The target was the archaeal large ribosomal subunit protein uL23.

Target sequence: MEPYEVLLYSLMTEKAVGMASSENKLTFAVSKIANKEEIATAVEKAYKVKVKGVVTQRTFKGLKKAIVKLDPQFSAEEIASRIGAF

Starting nanobody, numbered sequentially along its chain: QVQLVESGGGLVQPGGSLRLSCAASGFTFSKYDMYWVRQAPGKGPEWLSHMNPSGSSAKYTDSVKGRFTISRDNAKNTLYLQMNSLKPDDTAVYYCVAVGNEPSDPLYWGQGTQVTVSS

Structure prediction before any mutation:
Amino acid sequence: MEPYEVLLYSLMTEKAVGMASSENKLTFAVSKIANKEEIATAVEKAYKVKVKGVVTQRTFKGLKKAIVKLDPQFSAEEIASRIGAF
Amino acid sequence: QVQLVESGGGLVQPGGSLRLSCAASGFTFSKYDMYWVRQAPGKGPEWLSHMNPSGSSAKYTDSVKGRFTISRDNAKNTLYLQMNSLKPDDTAVYYCVAVGNEPSDPLYWGQGTQVTVSS
């Protein structure tokens, strides 16, 4: 799957912004059919990073929430600031 | 059980206004970031607006900036979208989305309300 088919929106909630700085994590709304490996690959391709882990939470409708931890050599906070989502 | 129920949609002429409501129950509404998202036929979801839990920060995508206003009333567990200067391109199903504070919290979606802008 192409990155734009997997990663549907970058969520910039208060918690997501905090985690980007404190835990090196990005938060996305993702396709409900995407698995953790597809999500990790999509993030790596879209932002030219290495992913250390993915946690997903199912929704009862539509989309999943995914929290993606980046390898320490990459900064989630810096990437989040460039995305321009809200 | 969690519920988000959108209302206030309908048929309106170009240039008209509508106010959408999203009634929340089954969770602590005042702790959740809220979004309005719309989906037109054959298109992917468009994320329109965001409001933080306290209601002190509101953000908008460029296509609705200046025309739409997000607000919330935490005492009534209700999110609002005031839509002014409506255009045919605004025709879509409108959803409210709740995003929780904890990594383990899912996304909550409503059923949607139809907005149709046509002469």

All structures and binding outcomes described here were computed, and none was measured.

## Design 1: P103→D/D105→E

In the binder's CDR3, P103 lay against target K15 and I67, and D105 made a backbone hydrogen bond to target K65. Once P103→D/D105→E was introduced, the nanobody was predicted to bind far more tightly, and it became the template. D103 kept the I67 contact and formed a salt bridge with target K25, E105 retained the backbone bond, and binder L107 reached target A29. The salt bridge was a plausible cause, although neither mutation was tested alone.

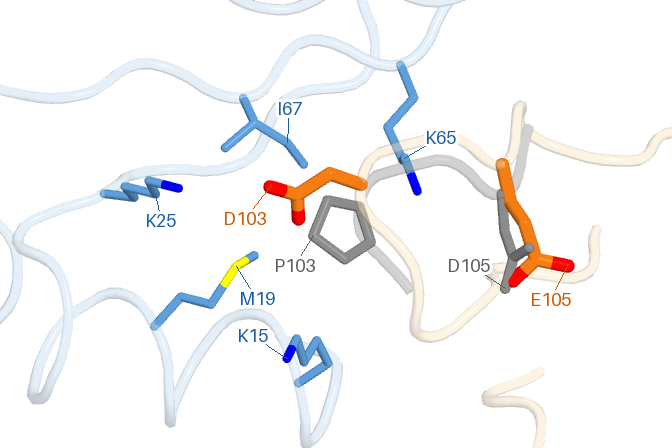
P103→D/D105→E with target K15, K25, K65 and I67, showing old side chains in gray, new ones in orange and target residues in blue. In every panel, a dashed line is a polar contact in that particular model; some don't hold up in repeat predictions, and the text doesn't count them.

## Design 2: H50→I

H50, in CDR2, rested against target F86. H50→I rendered the binder more potent in the predictions, and this design became the template. I50 touched target T13 as well as F86, suggesting that a branched hydrophobic side chain fitted better. Elsewhere, binder V99 gained contact with target L11, while binder D33 approached the like charge of target E14 and binder N52 stopped packing against it.

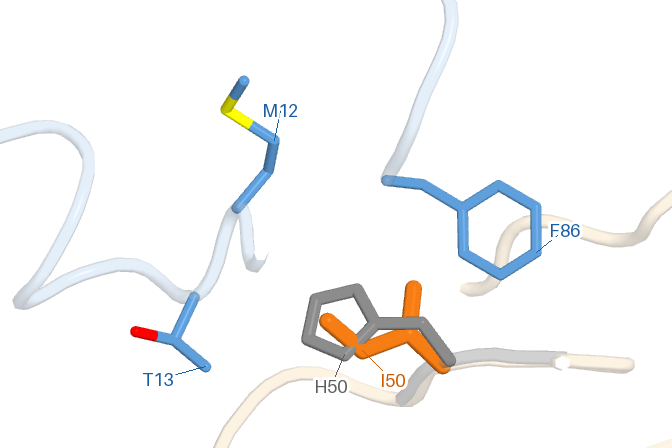
H50→I with target M12, T13 and F86.

## Design 3: D33→H/G100→E

D33, in CDR1, touched target T13 and hydrogen-bonded to the E14 backbone, while G100, in CDR3, bonded through its backbone to target K65. When D33→H/G100→E was modeled, the complex was greatly destabilized. No reliable binding arrangement emerged. Loss of the aspartate's bond or crowding at the glycine could have been responsible.

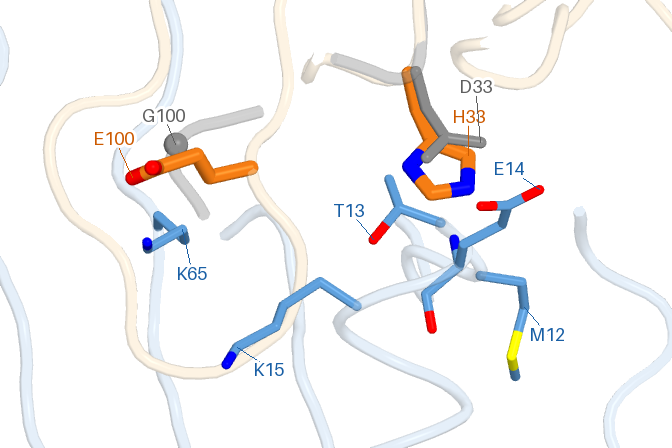
D33→H/G100→E laid onto the template's pose, with target T13, E14 and K65.

## Design 4: Y35→V/E105→W

Y35, in CDR1, contacted target L11, T13 and F86 and hydrogen-bonded to the backbones of M12 and F86. Binder E105 made a backbone bond to target K65. Introducing Y35→V/E105→W sharply lowered predicted binding. The binder could not be placed with confidence, perhaps because valine lacked tyrosine's reach and hydroxyl, or because tryptophan was too bulky.

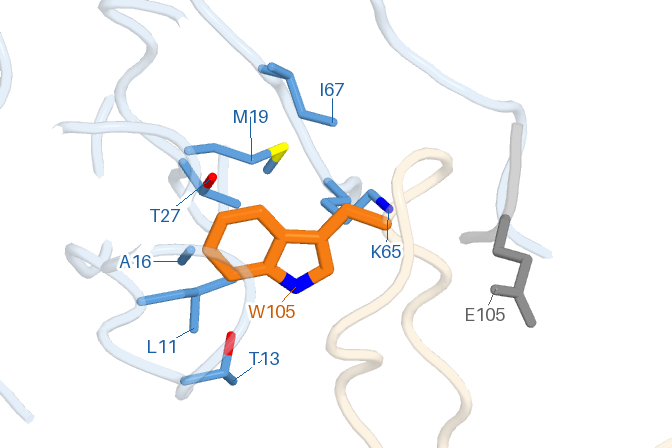
E105→W laid onto the template's pose, with target L11, T13, K65 and I67.

## Design 5: I50→G

Binder I50 sat against target T13 and F86. I50→G within CDR2 strongly disfavored binding in the model. The pose became uncertain, probably because removing the side chain left a gap in the hydrophobic packing.

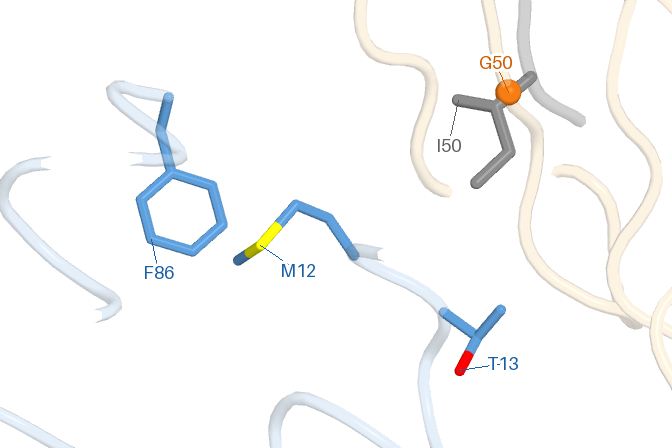
I50→G with target M12, T13 and F86.

## Design 6: I50→F

I50→F, which placed an aromatic ring where isoleucine had met target T13 and F86, was evaluated next. This binder was predicted to bind far more weakly than the template and had no dependable pose. Since isoleucine also outperformed histidine and glycine, the site appeared to select for size and shape as well as hydrophobicity.

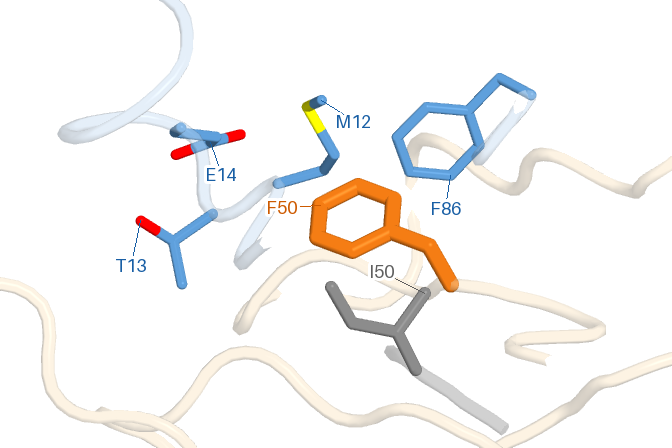
I50→F with target M12, T13, E14 and F86.

## Design 7: D33→K/D103→K

Binder D33 bonded to the backbone of target E14, and binder D103 paired with target K25. With D33→K/D103→K in place, the nanobody became a much weaker predicted binder. Its contacts could not be assigned. K103 may have been repelled by K25, but the two charge reversals were not separated.

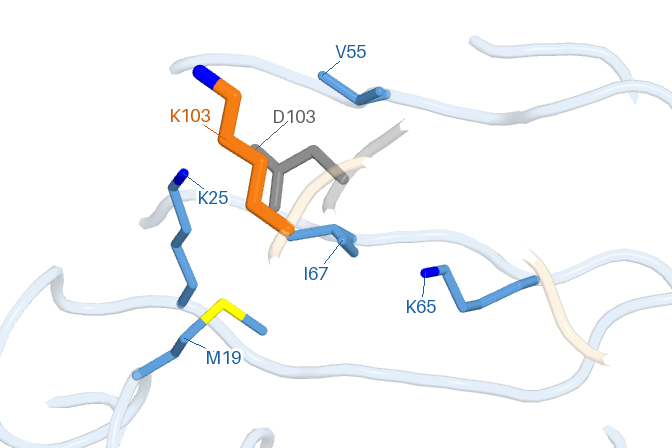
D103→K laid onto the template's pose, with target K25, K65 and I67.

## Design 8: P53→A

P53, in CDR2, leaned on target E14. P53→A left the binder far less potent than the template in the predictions. No convincing complex formed, suggesting that the proline ring mattered for packing, for holding the loop in shape, or both.

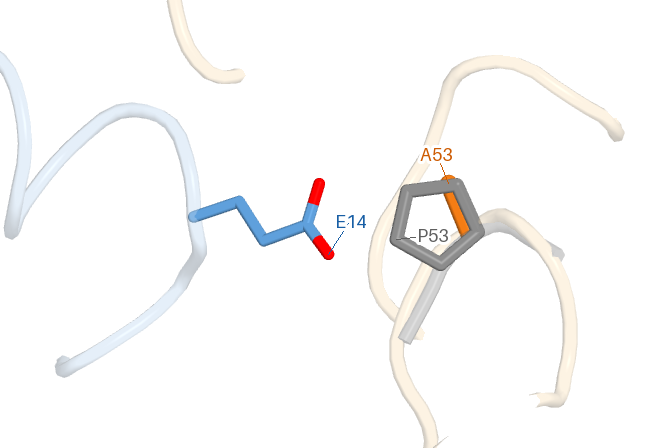
P53→A laid onto the template's pose, with target E14.

## Design 9: Y35→E

Binder Y35 lay among target L11, T13 and F86, bonding to the M12 and F86 backbones. When Y35→E was modeled, the complex was severely destabilized. E35 exchanged those contacts for a hydrogen bond to target Y9. Binder D33 lost its bond to target E14, and binder W47 parted from L11. Binder V37, P45 and D103 gained contacts with target Y9, L8 and K15, respectively, but these apparently could not replace an aromatic ring on a largely nonpolar patch.

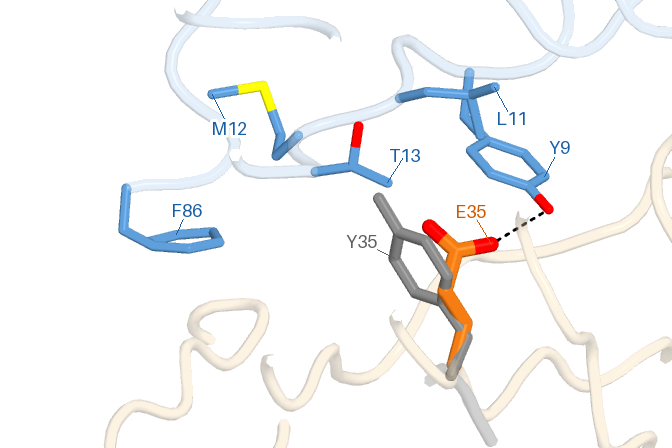
Y35→E with target Y9, L11, M12, T13 and F86.

## Design 10: P106→I

P106, in CDR3, only grazed target Q57, R58 and K65. Introducing P106→I greatly lowered computed binding and left the pose unresolved. Such light contacts did not explain the loss, so the proline may instead have shaped the loop.

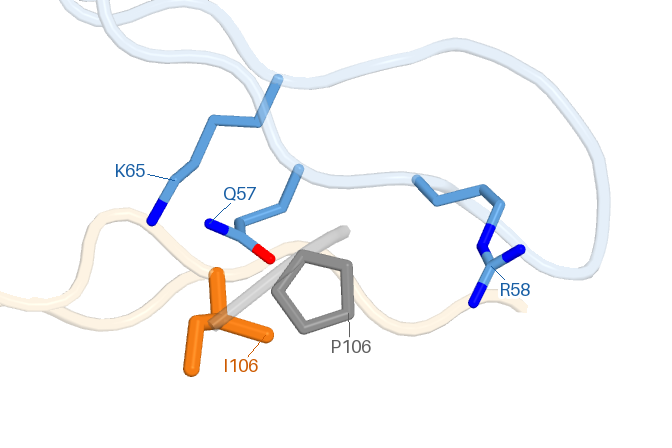
P106→I laid onto the template's pose, with target Q57, R58 and K65.

## Design 11: D33→E/P53→A

Binder D33 and P53 both contacted target E14, and D33 also touched target T13. D33→E/P53→A was predicted to disfavor binding heavily, and no trustworthy pose was found. P53→A had caused a large loss alone, so the effect of lengthening the acid at position 33 remained unknown.

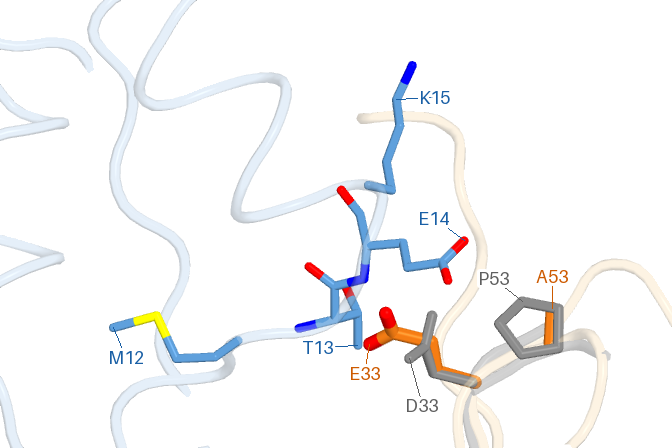
D33→E/P53→A laid onto the template's pose, with target T13, E14 and K15.

## Design 12: S104→G

S104→G was evaluated at a CDR3 position that just brushed target Q57. This binder was expected to bind more weakly than the template. G104 still brushed Q57, while binder V99 lost contact with target L11 and binder N52 regained packing against target E14. Glycine may have loosened the loop.

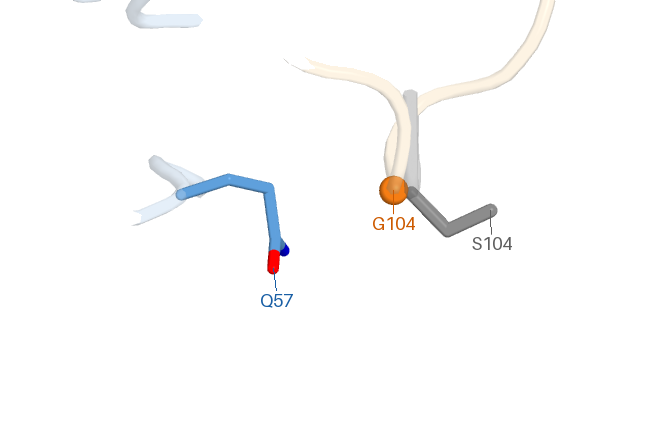
S104→G with target Q57.

## Design 13: G100→L

The backbone of binder G100 hydrogen-bonded to target K65. Once G100→L was introduced, predicted binding became far weaker. The binder had no well-defined placement, possibly because this part of CDR3 needed glycine's small size or backbone freedom.

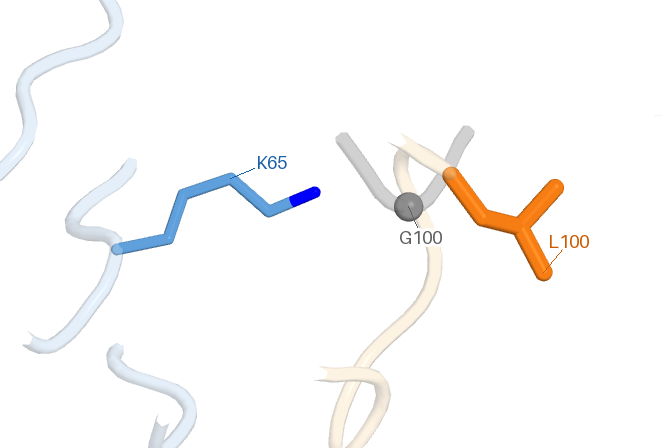
G100→L with target K65.

## Design 14: V99→L/D103→Q

In CDR3, V99 touched target L11 and T13, while D103 paired with target K25 and contacted I67. V99→L/D103→Q rendered the modeled binder much less potent than the template. Its contacts were indeterminate. Neutral glutamine could not keep the salt bridge and leucine may have crowded its site, but neither effect was isolated.

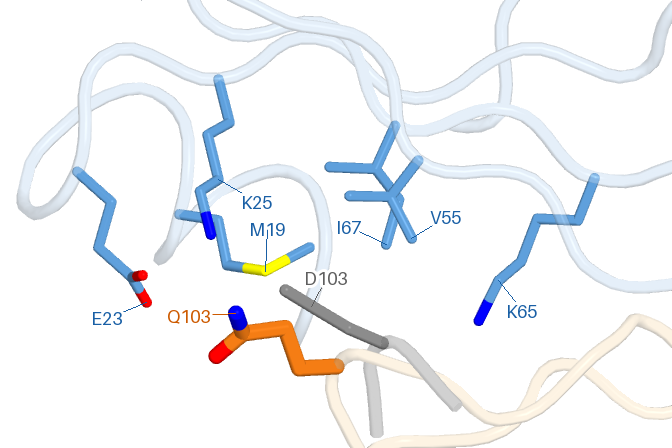
D103→Q laid onto the template's pose, with target K25, K65 and I67.

## Design 15: N52→S

N52, in CDR2, hydrogen-bonded to target E14. When N52→S was modeled, the stability of the complex was essentially unaffected, and the template was retained. S52 made only glancing contact with E14, which suggested that the bond had contributed little.

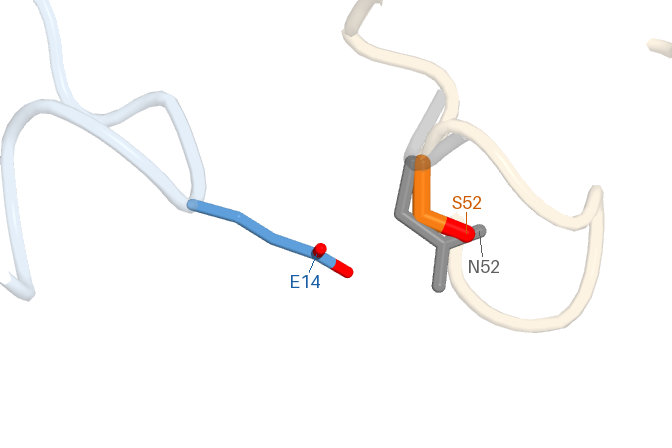
N52→S with target E14.

## Design 16: S104→R/L107→A

In CDR3, S104 skimmed target Q57, and L107 nestled among target A29, L63, K64 and K65. Introducing S104→R/L107→A steeply lowered predicted binding. No credible pose remained. Shortening the leucine probably removed useful packing, although the large, positive arginine could also have been responsible.

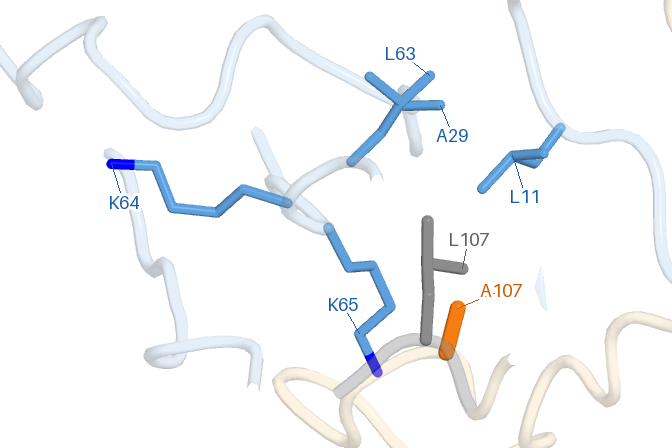
L107→A laid onto the template's pose, with target A29, L63, K64 and K65.

## What the predictions favored

The best design was design 2, carrying H50→I/P103→D/D105→E. Its interface was modeled with confidence, and its predicted binding far exceeded that of the starting nanobody.

Final sequence: QVQLVESGGGLVQPGGSLRLSCAASGFTFSKYDMYWVRQAPGKGPEWLSIMNPSGSSAKYTDSVKGRFTISRDNAKNTLYLQMNSLKPDDTAVYYCVAVGNEDSEPLYWGQGTQVTVSS

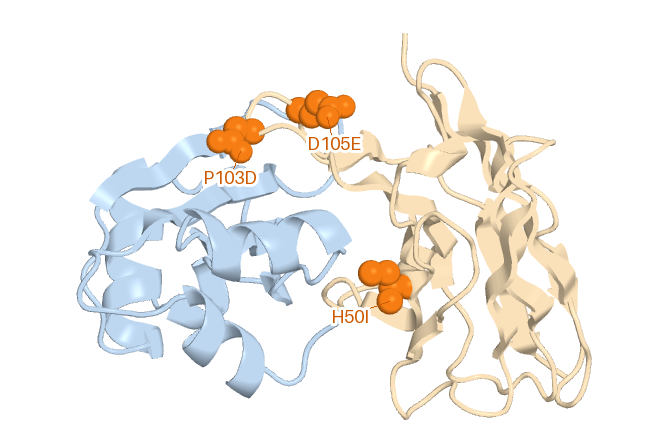
The final complex, with the target in pale blue, the binder in pale orange and side chains that differ from the start as orange spheres.

Against target L11, T13 and F86, the predictions favored closely fitted packing, with tyrosine at binder position 35 supplying a ring and hydrogen bonds, and isoleucine at 50. Binder W47 and V99 adjoined this patch, while L107 and W109 covered the region around target L63, although none of these four was varied alone.

Along the target's lysines, the favored CDR3 had aspartate at 103 opposite target K25, introduced together with glutamate at 105, and a backbone positioned to bond with target K65. The predictions also favored keeping binder P53, G100, S104 and P106, probably in part for loop shape, whereas position 52 accepted serine as readily as asparagine.

The changes to avoid, on this computed evidence, were an acid at 35, glycine or a large ring at 50, bulk at 100, glycine at 104 and replacement of P53 or P106. Designs that replaced D33 or D103 also fared poorly, though always alongside a second mutation.